The target is the secretion system C-terminal sorting domain-containing protein from unclassified Imperialibacter, possibly just one domain of it.

Target sequence: MAPAVTGVGDNLADKVQVYPNPAQSYIEVMLPDNITKASYRLTQISGQVVKYGDMQLNGGKTKITVEDIGPGVYLLDISGVRYTEVFRVIKN

Starting nanobody, numbered sequentially along the chain, as is the target: EVQLVESGGGTVQPGGSLRLSCEVSGTGFIILKMGWDRQAPGKQRELVATISLFGTTIYADSVKGRFAISRDKDKNTVYLEMNNLKPEDTAVYYCDVLYFDLESMEFDRSWGQGTQVTVSS

Computed backbone of the complex, before any changes:
Amino acid sequence: MAPAVTGVGDNLADKVQVYPNPAQSYIEVMLPDNITKASYRLTQISGQVVKYGDMQLNGGKTKITVEDIGPGVYLLDISGVRYTEVFRVIKN
Amino acid sequence: EVQLVESGGGTVQPGGSLRLSCEVSGTGFIILKMGWDRQAPGKQRELVATISLFGTTIYADSVKGRFAISRDKDKNTVYLEMNNLKPEDTAVYYCDVLYFDLESMEFDRSWGQGTQVTVSS
């Protein structure tokens, strides 16, 4: 069990929704309302970025199409001015 | 297995500078975030700075403008440049790494053994 650490950036891991997971056609990402600027990168486990773009804000959903990428495990990095979070995404 | 080696701590006078480094070695993982926590005597451990895989940096308010985090991707090494040091920066500083374990396919976190930074006149 990791020790408790008081953080200074926003902790978004439990406030961000990423679905469906596993995904077939798309991934939708929903950010909390207080986020003013954000982008995403979807990478293969090799480190290669296969998708990237700006996020929808103010409670909107960002749709990332994934029909054109192969099955496997991907890492979704979501980054803003004062935060960064990463999620595991499985593409069928 | 993830292994961390910290260096660069020491004693300086107020206004002085130090550079911490943390080299991460091993295989079978992807490093996602690297950074530094600190723990002063009698206080809880706090996040000082972190840098993500893609270069996003986050700093504690108490160190903004004075500390700069950077990484050397070729060496899996993170640095903390600490300038204009103050007595309240006195603490043990711990390297803090978030990674994705390729065997378990899970996220995990590791910390270094810590390096002492002392700021006194």
């Amino acid at each position: 069990m990791a020790p408790a650490v008081t953080g200074v950036g926003d902790n978004l891991a439990d406030k961000v929704q990423v679905y469906p997971n596993p995904a077939q056609s798309y991934i939708e990402v929903m950010l909390p309302d207080n986020i003013t600027k954000a982008s995403y990168r979807l990478t293969q486990i090799s480190g290669q970025v296969v998708k990237y773009g700006d996020m929808q804000l103010n409670g909107g959903k960002t749709k990332i199409t994934v029909e054109d990428i192969g099955p496997g495990v991907y890492l979704l990095d979501i980054s803003g001015v004062r935060y960064t979070e990463v999620f595991r995404v499985i593409k069928n | 297995e993830v292994q961390l080696v910290e260096s660069g701590g020491g004693t300086v006078q107020p206004g002085g500078s130090l550079r911490l480094s943390c080299e991460v070695s091993g295989t079978g993982f992807i490093i996602l975030k690297m950074g530094w926590d600190r723990q002063a005597p009698g206080k809880q451990r706090e996040l000082v700075a972190t840098i993500s895989l893609f270069g996003t940096t986050i700093y504690a308010d108490s160190v903004k403008g004075r500390f700069a985090i950077s990484r050397d991707k070729d060496k899996n090494t993170v640095y903390l440049e600490m300038n204009n040091l103050k007595p309240e920066d006195t603490a043990v500083y711990y390297c803090d790494v978030l990674y994705f374990d390729l065997e378990s396919m899970e996220f995990d976190r590791s910390w270094g053994q810590g390096t002492q930074v002392t700021v006194s006149s």

All structures and binding effects here are computed estimates that only experiments could confirm.

The first candidate makes two replacements in the nanobody's CDR3, F to Y at position 100 and L to F at position 102, and it is predicted to impair binding severely. In the starting design, which is the parent sequence for now, F100 lies against the target's V73, L75 and R88, while L102 rests on the target's I45. The candidate has no reliable bound model. A hydroxyl may be hard to accommodate in the largely nonpolar setting of F100, though the bulkier residue at 102 could also contribute.

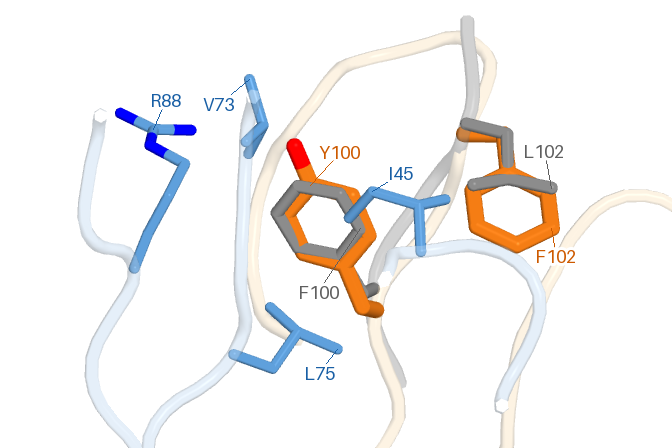
F to Y at position 100 and L to F at position 102 near target I45, V73, L75 and R88, with old side chains gray, new ones orange and target residues blue. In every panel, a dashed line is a polar contact in that particular model; the text counts only contacts that most of the models share.

Combining I to S at position 30 in CDR1 with M to W at position 105 in CDR3 comes out far behind in the prediction. The parent's I30 touches target I45, and its M105 meets target V73 while hydrogen bonding through the backbone to R88. The new complex is too uncertain to inspect. Serine offers much less hydrophobic surface, and tryptophan may not fit where a flexible methionine does.

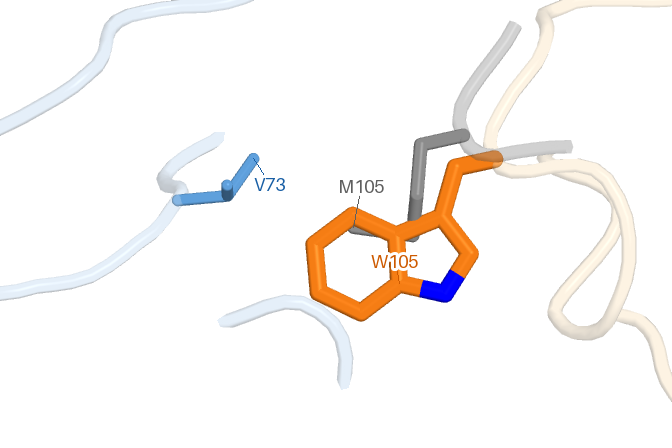
M to W at position 105, beside target V73.

Next come L to D at position 32 and K to H at position 33, both in CDR1, and predicted binding falls sharply. In the parent, L32 contacts target V86, and K33 lies along target T84 and hydrogen bonds to its backbone. No trustworthy pose emerges. Putting a carboxylate against valine is plausibly costly, and histidine lacks the reach of lysine.

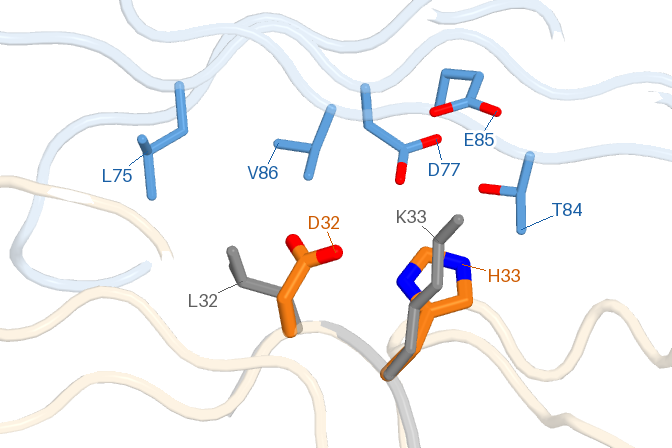
L to D at position 32 and K to H at position 33, overlaid on the parent's pose near target L75, D77, T84, E85 and V86.

With L to I at position 32 and I to T at position 58 in CDR2, the candidate comes out behind in the prediction. I32 still reaches target V86. T58, however, keeps only target R82, where isoleucine also covered Y83, and the nanobody's F100 loses touch with target V73. Thinner hydrophobic contact could explain the decline, but the replacements cannot be judged separately.

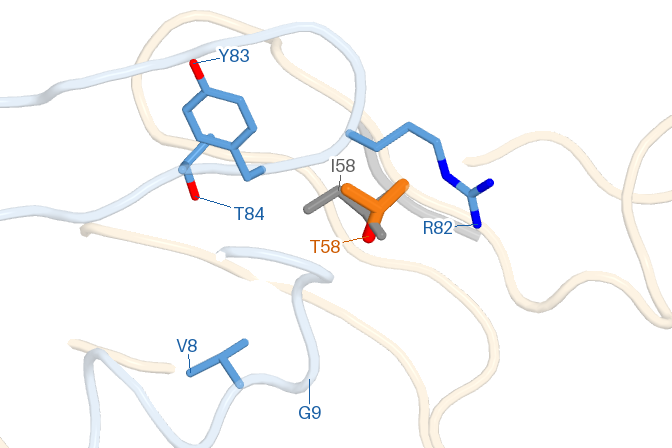
I to T at position 58, with target V8, G9, R82, Y83 and T84.

Pairing L to A at position 32 with F to Y at position 107 in CDR3 is predicted to impair binding greatly. The parent's F107 sits against a target strand at V86, F87 and R88, and also touches L75. The candidate's placement is unresolved. Alanine probably gives up much of leucine's contact with target V86, while tyrosine brings a polar group to that same greasy patch.

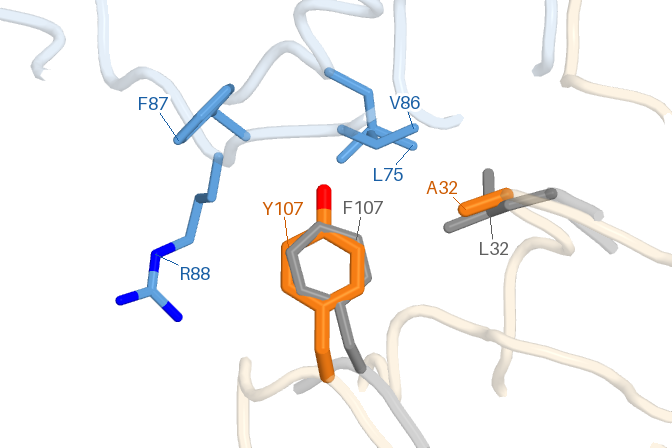
L to A at position 32 and F to Y at position 107, near target L75, V86, F87 and R88.

Replacing I to L at position 30 along with T to V at position 56 in CDR2 is predicted to improve binding. Residue 30 shifts from target I45 to G47, and the nanobody's F100 picks up I45. V56 gives up threonine's hydrogen bond to target S79 and only grazes S79 and G80, so that bond appears dispensable. The gain may come from a better fit around the target's I45 loop. Both replacements enter the parent sequence.

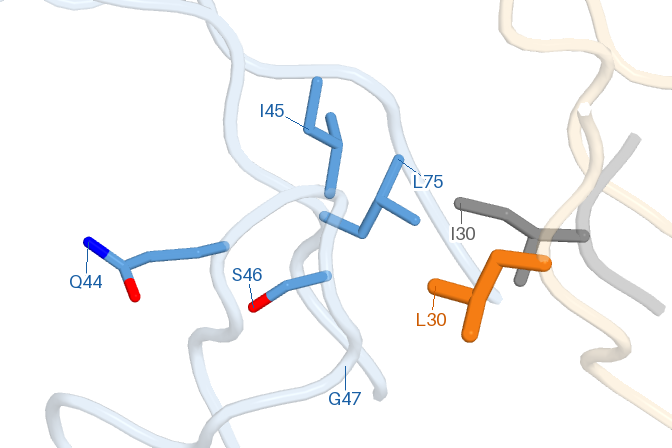
I to L at position 30, alongside target Q44, I45, S46, G47 and L75.

For K to E at position 33 with F to Y at position 54 in CDR2, the prediction puts the candidate far behind the new parent. K33 has been hydrogen bonding to the backbone of target T84, and F54 lying across target R41, T43, V49 and D77. The candidate yields no dependable complex. Glutamate cannot donate lysine's hydrogen bond and may be repelled by target E85, while the effect of the added hydroxyl at 54 is unclear.

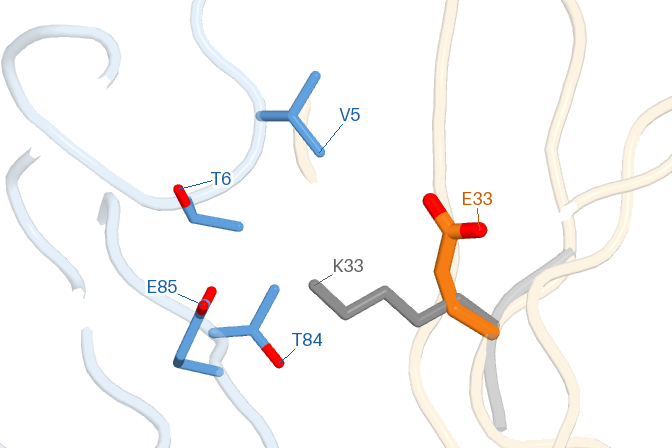
K to E at position 33, overlaid on the parent's pose with target V5, T6, T84 and E85.

The candidate with F to R at position 54 and E to D at position 106 in CDR3 comes out about level in the prediction. R54 trades the ring's contacts with target T43 and V49 for a salt bridge to D77 and hydrogen bonds to S39 and S79, but it also sits near the like charge of R41. D106 preserves the salt bridge to target R88. The new polar bonds may just offset that repulsion and the lost contacts, which include the nanobody's L30 with target G47 and F100 with I45. The parent sequence stays.

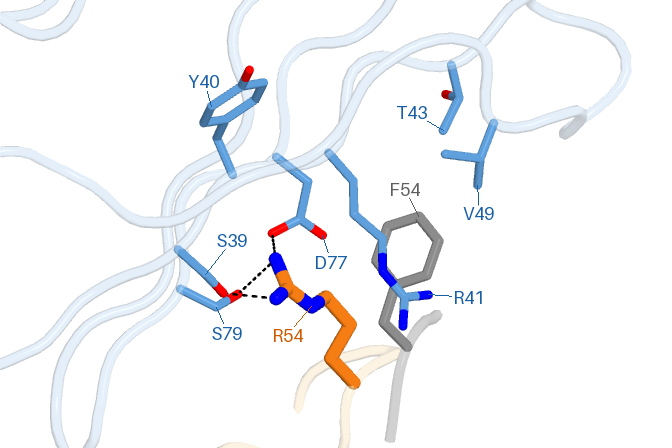
F to R at position 54, among target S39, R41, T43, V49, D77 and S79.

Trying T to I at position 57 in CDR2 with F to I at position 107 leaves predicted binding essentially unchanged. Neither residue at 57 makes lasting contact with the target. I107 meets the same target L75, V86, F87 and R88 as phenylalanine, suggesting that this site does not need an aromatic ring. The nanobody's L98 gains target V86, while its L30 and M105 lose G47 and I45, respectively. Neither replacement is kept.

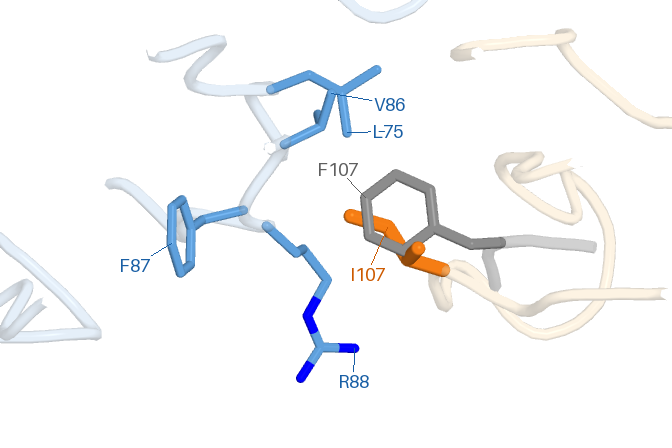
F to I at position 107, against target L75, V86, F87 and R88.

Together, I to V at position 58 and F to S at position 100 are predicted to impair binding heavily. In the parent, I58 touches target R82 and T84, and F100 spans target I45, V73, L75 and R88. No convincing pose is found. Both side chains shrink, and serine in particular would be expected to leave a gap where the ring was.

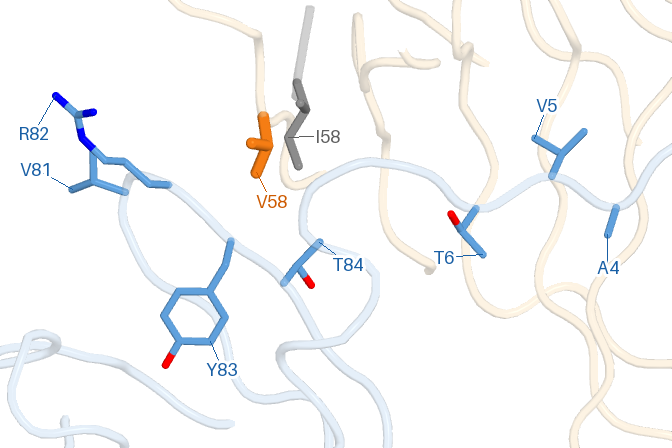
I to V at position 58, with target residues including V81, R82, Y83 and T84.

A candidate carrying L to Y at position 102 and F to I at position 107 comes out ahead in the prediction. Y102 still lies against target I45 and now hydrogen bonds to its backbone, while I107 retains phenylalanine's partners. Elsewhere, the nanobody's K33 gains a salt bridge to target E85, and its framework L47 reaches target G9. Since I107 was neutral in its earlier pairing, tyrosine is the likelier source of the gain, though it is not tested alone. The parent sequence now carries L30, V56, Y102 and I107.

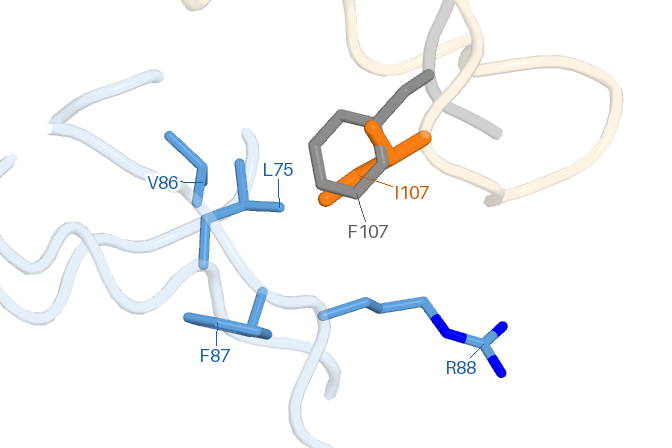
F to I at position 107, with target L75, V86, F87 and R88 around it.

When V to I at position 56 accompanies Y to A at position 102, the candidate lands far behind in the prediction. I56, much like valine, only brushes the target, here at R41 and S79. A102 loses both the hydrogen bond and the side-chain contact with target I45. The salt bridge from K33 to target E85 disappears too, as does F100's contact with target R88. Losing the hold on I45 seems the more likely cause.

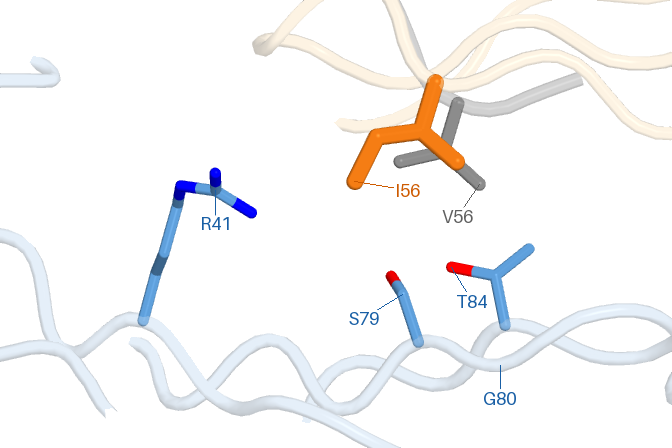
V to I at position 56, near target R41, S79, G80 and T84.

Introducing F to E at position 54 and I to V at position 107 is predicted to impair binding substantially. E54 touches only target R41, giving up T43, V49 and D77, and the shorter V107 scarcely reaches target L75, V86 and R88. The nanobody's K33 swings from target E85 to D77. Both replaced sites appear underfilled, and an acid may be poorly suited to a spot so near target D77.

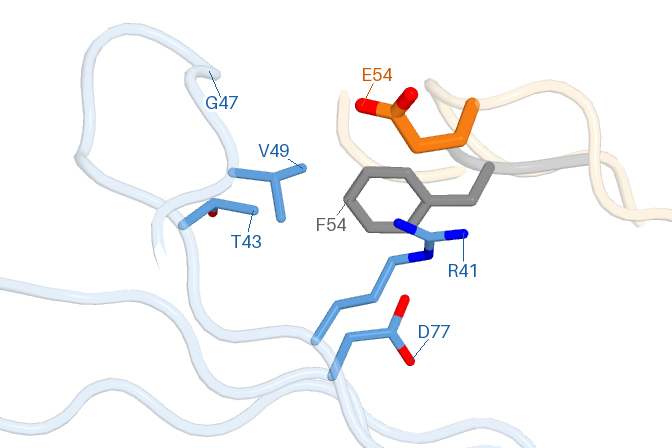
F to E at position 54, with target R41, T43, G47, V49 and D77.

The prediction for L to F at position 32 plus I to L at position 58 places the candidate well behind, by a large margin. F32 adds target L75 and D77 to the existing V86 contact, and L58 exchanges target R82 for V8. Meanwhile, the nanobody's K33 leaves target E85 and the T84 backbone for D77 and the T84 side chain. The contacts do not clearly explain so large a drop, although the ring may be displacing K33 from a better position.

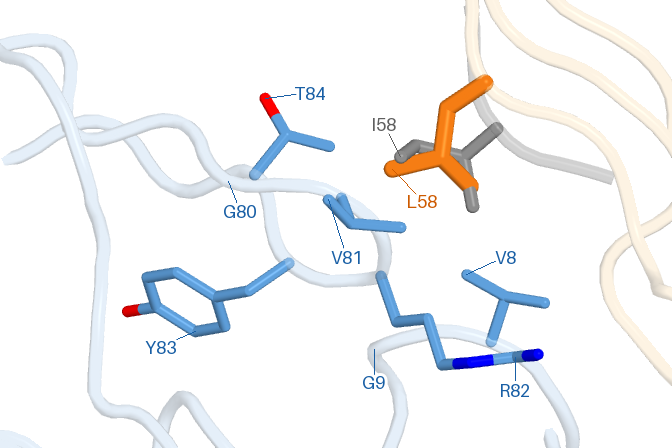
I to L at position 58, with target V8, G9 and the stretch from G80 to T84.

Making L to D at position 30 and S to D at position 52 in CDR2 is predicted to impair binding drastically. The parent's L30 nestles against target S46 and G47, and S52 lightly touches target D77 and T84. The candidate cannot be placed with confidence. D52 would bring a negative charge close to target D77, and D30 would remove a nonpolar contact, so either could be at fault.

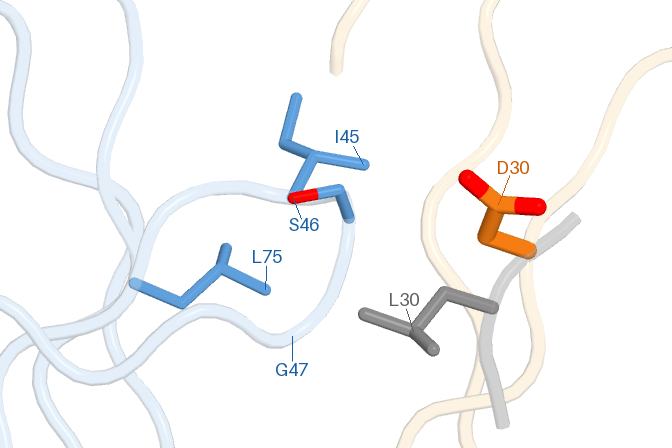
L to D at position 30, beside target I45, S46, G47 and L75.

With L to R at position 32 and K to V at position 33, the candidate again comes out far behind in the prediction. R32 keeps target V86, adds L75, hydrogen bonds to T43 and forms a salt bridge with D77. V33 still touches target T84 but loses the backbone hydrogen bond and the E85 salt bridge, and the framework's D61 parts from target R82. Arginine's new bonds apparently cannot cover those losses and the cost of burying its charge.

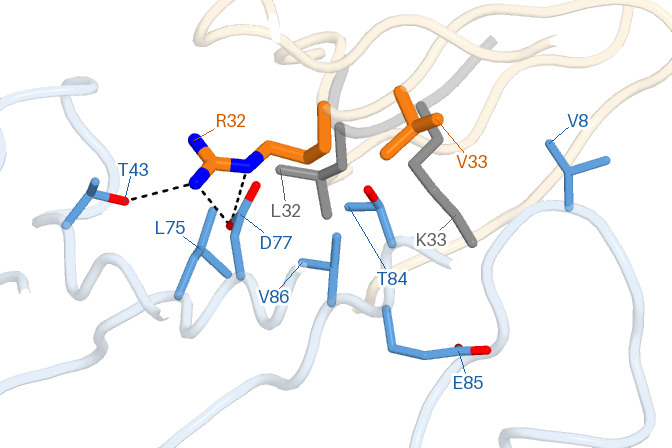
L to R at position 32 and K to V at position 33, with target T43, L75, D77, T84, E85 and V86.

Another candidate joins F to Q at position 54 with I to Y at position 107, and its predicted binding is much poorer. The parent's F54 covers target R41, T43, V49 and D77, and I107 fits against target L75 and V86 through R88. The new pose is unreliable. Glutamine has neither the ring's broad face nor arginine's charge to pair with D77. Both candidates with Y107 fare badly, hinting that its hydroxyl is unwelcome, though each has a second replacement.

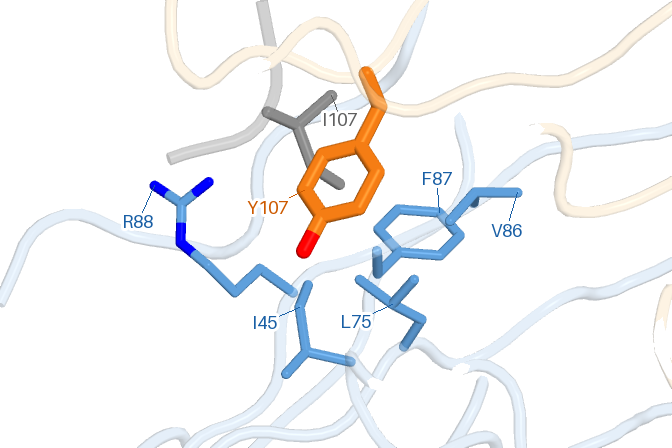
I to Y at position 107, near target I45, L75, V86, F87 and R88.

Combining S to Y at position 52 with F to Y at position 100 is predicted to impair binding severely. Small S52 sits just within reach of target D77 and T84, while F100 is set against target I45, V73, L75 and R88. No credible complex results. Tyrosine may be too large for position 52, and a second poor result with Y100 adds to the suspicion that this site prefers a plain ring.

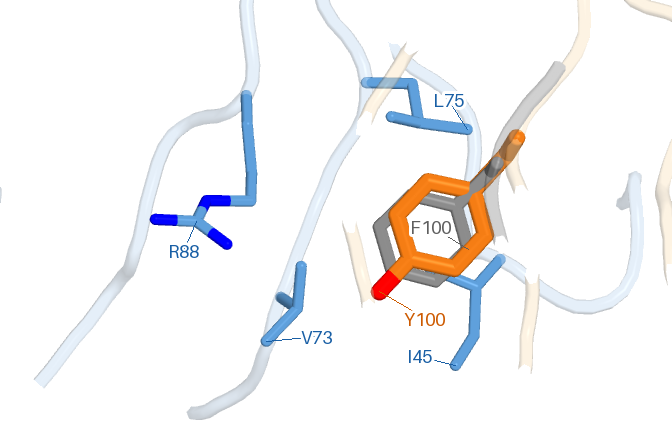
F to Y at position 100, with target I45, V73, L75 and R88.

The candidate with K to H at position 33 and Y to D at position 102 comes out behind in the prediction. H33 hydrogen bonds to target D77 and T84 and touches E85 and V86, but lacks lysine's salt bridge. D102 no longer holds target I45, and the framework's D37, R45 and L47 lose contacts with target V5, P3 and G9, respectively. Histidine's own bonds may cushion the loss. This complex remains well defined, suggesting that D32 was the bigger problem in the earlier H33 candidate.

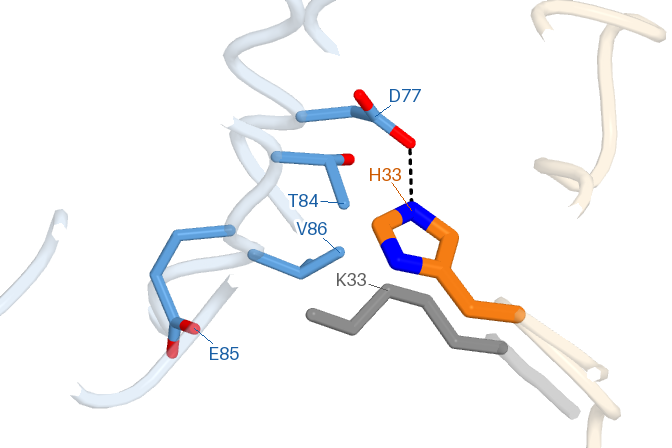
K to H at position 33, with target D77, T84, E85 and V86.

The best design overall carries I to L at position 30, T to V at position 56, L to Y at position 102 and F to I at position 107. It comes out far ahead of the starting nanobody in the prediction, with a confidently modelled interface.

Final sequence: EVQLVESGGGTVQPGGSLRLSCEVSGTGFLILKMGWDRQAPGKQRELVATISLFGVTIYADSVKGRFAISRDKDKNTVYLEMNNLKPEDTAVYYCDVLYFDYESMEIDRSWGQGTQVTVSS

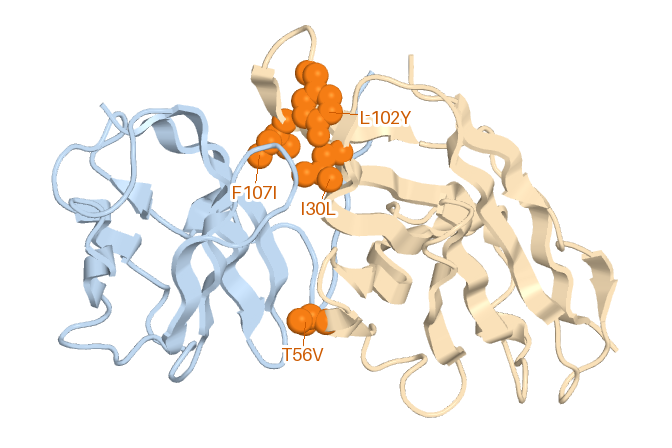
The whole final complex, with the target pale blue, the nanobody pale orange and side chains that differ from the start as orange spheres.

Because replacements come in pairs, preferences at single positions are inferences. The predictions favor a hydrophobic core over the target's I45, V73, L75, V86 and F87, supplied by the nanobody's L32, F100, M105 and either isoleucine or phenylalanine at 107. Beside that core, they favor leucine at 30 against target S46 and G47, and tyrosine at 102, which both covers I45 and bonds to its backbone.

Around the edges, the predictions favor lysine at 33 for the target's T84 backbone and E85, an acid at 106 for target R88, and isoleucine at 58 along target R82 to T84. Position 54 suits phenylalanine, with arginine an apparently even trade, and valine serves at 56. In the model, the nanobody's framework also holds the target's N-terminal stretch through D37, R45, L47 and W111, and pairs D61 with target R82, though none of these is varied.

The predictions argue against shrinking residues 32, 58, 100 or 102, going down to valine at 107, and putting tyrosine at 100 or 107. They also disfavor acids at 30, 32, 33, 52, 54 or 102, and added bulk at 32, 52 or 105. Extra contacts are not enough by themselves, since candidates that gain them at position 32 while K33 loses its bonds to target T84 and E85 are predicted to bind far worse.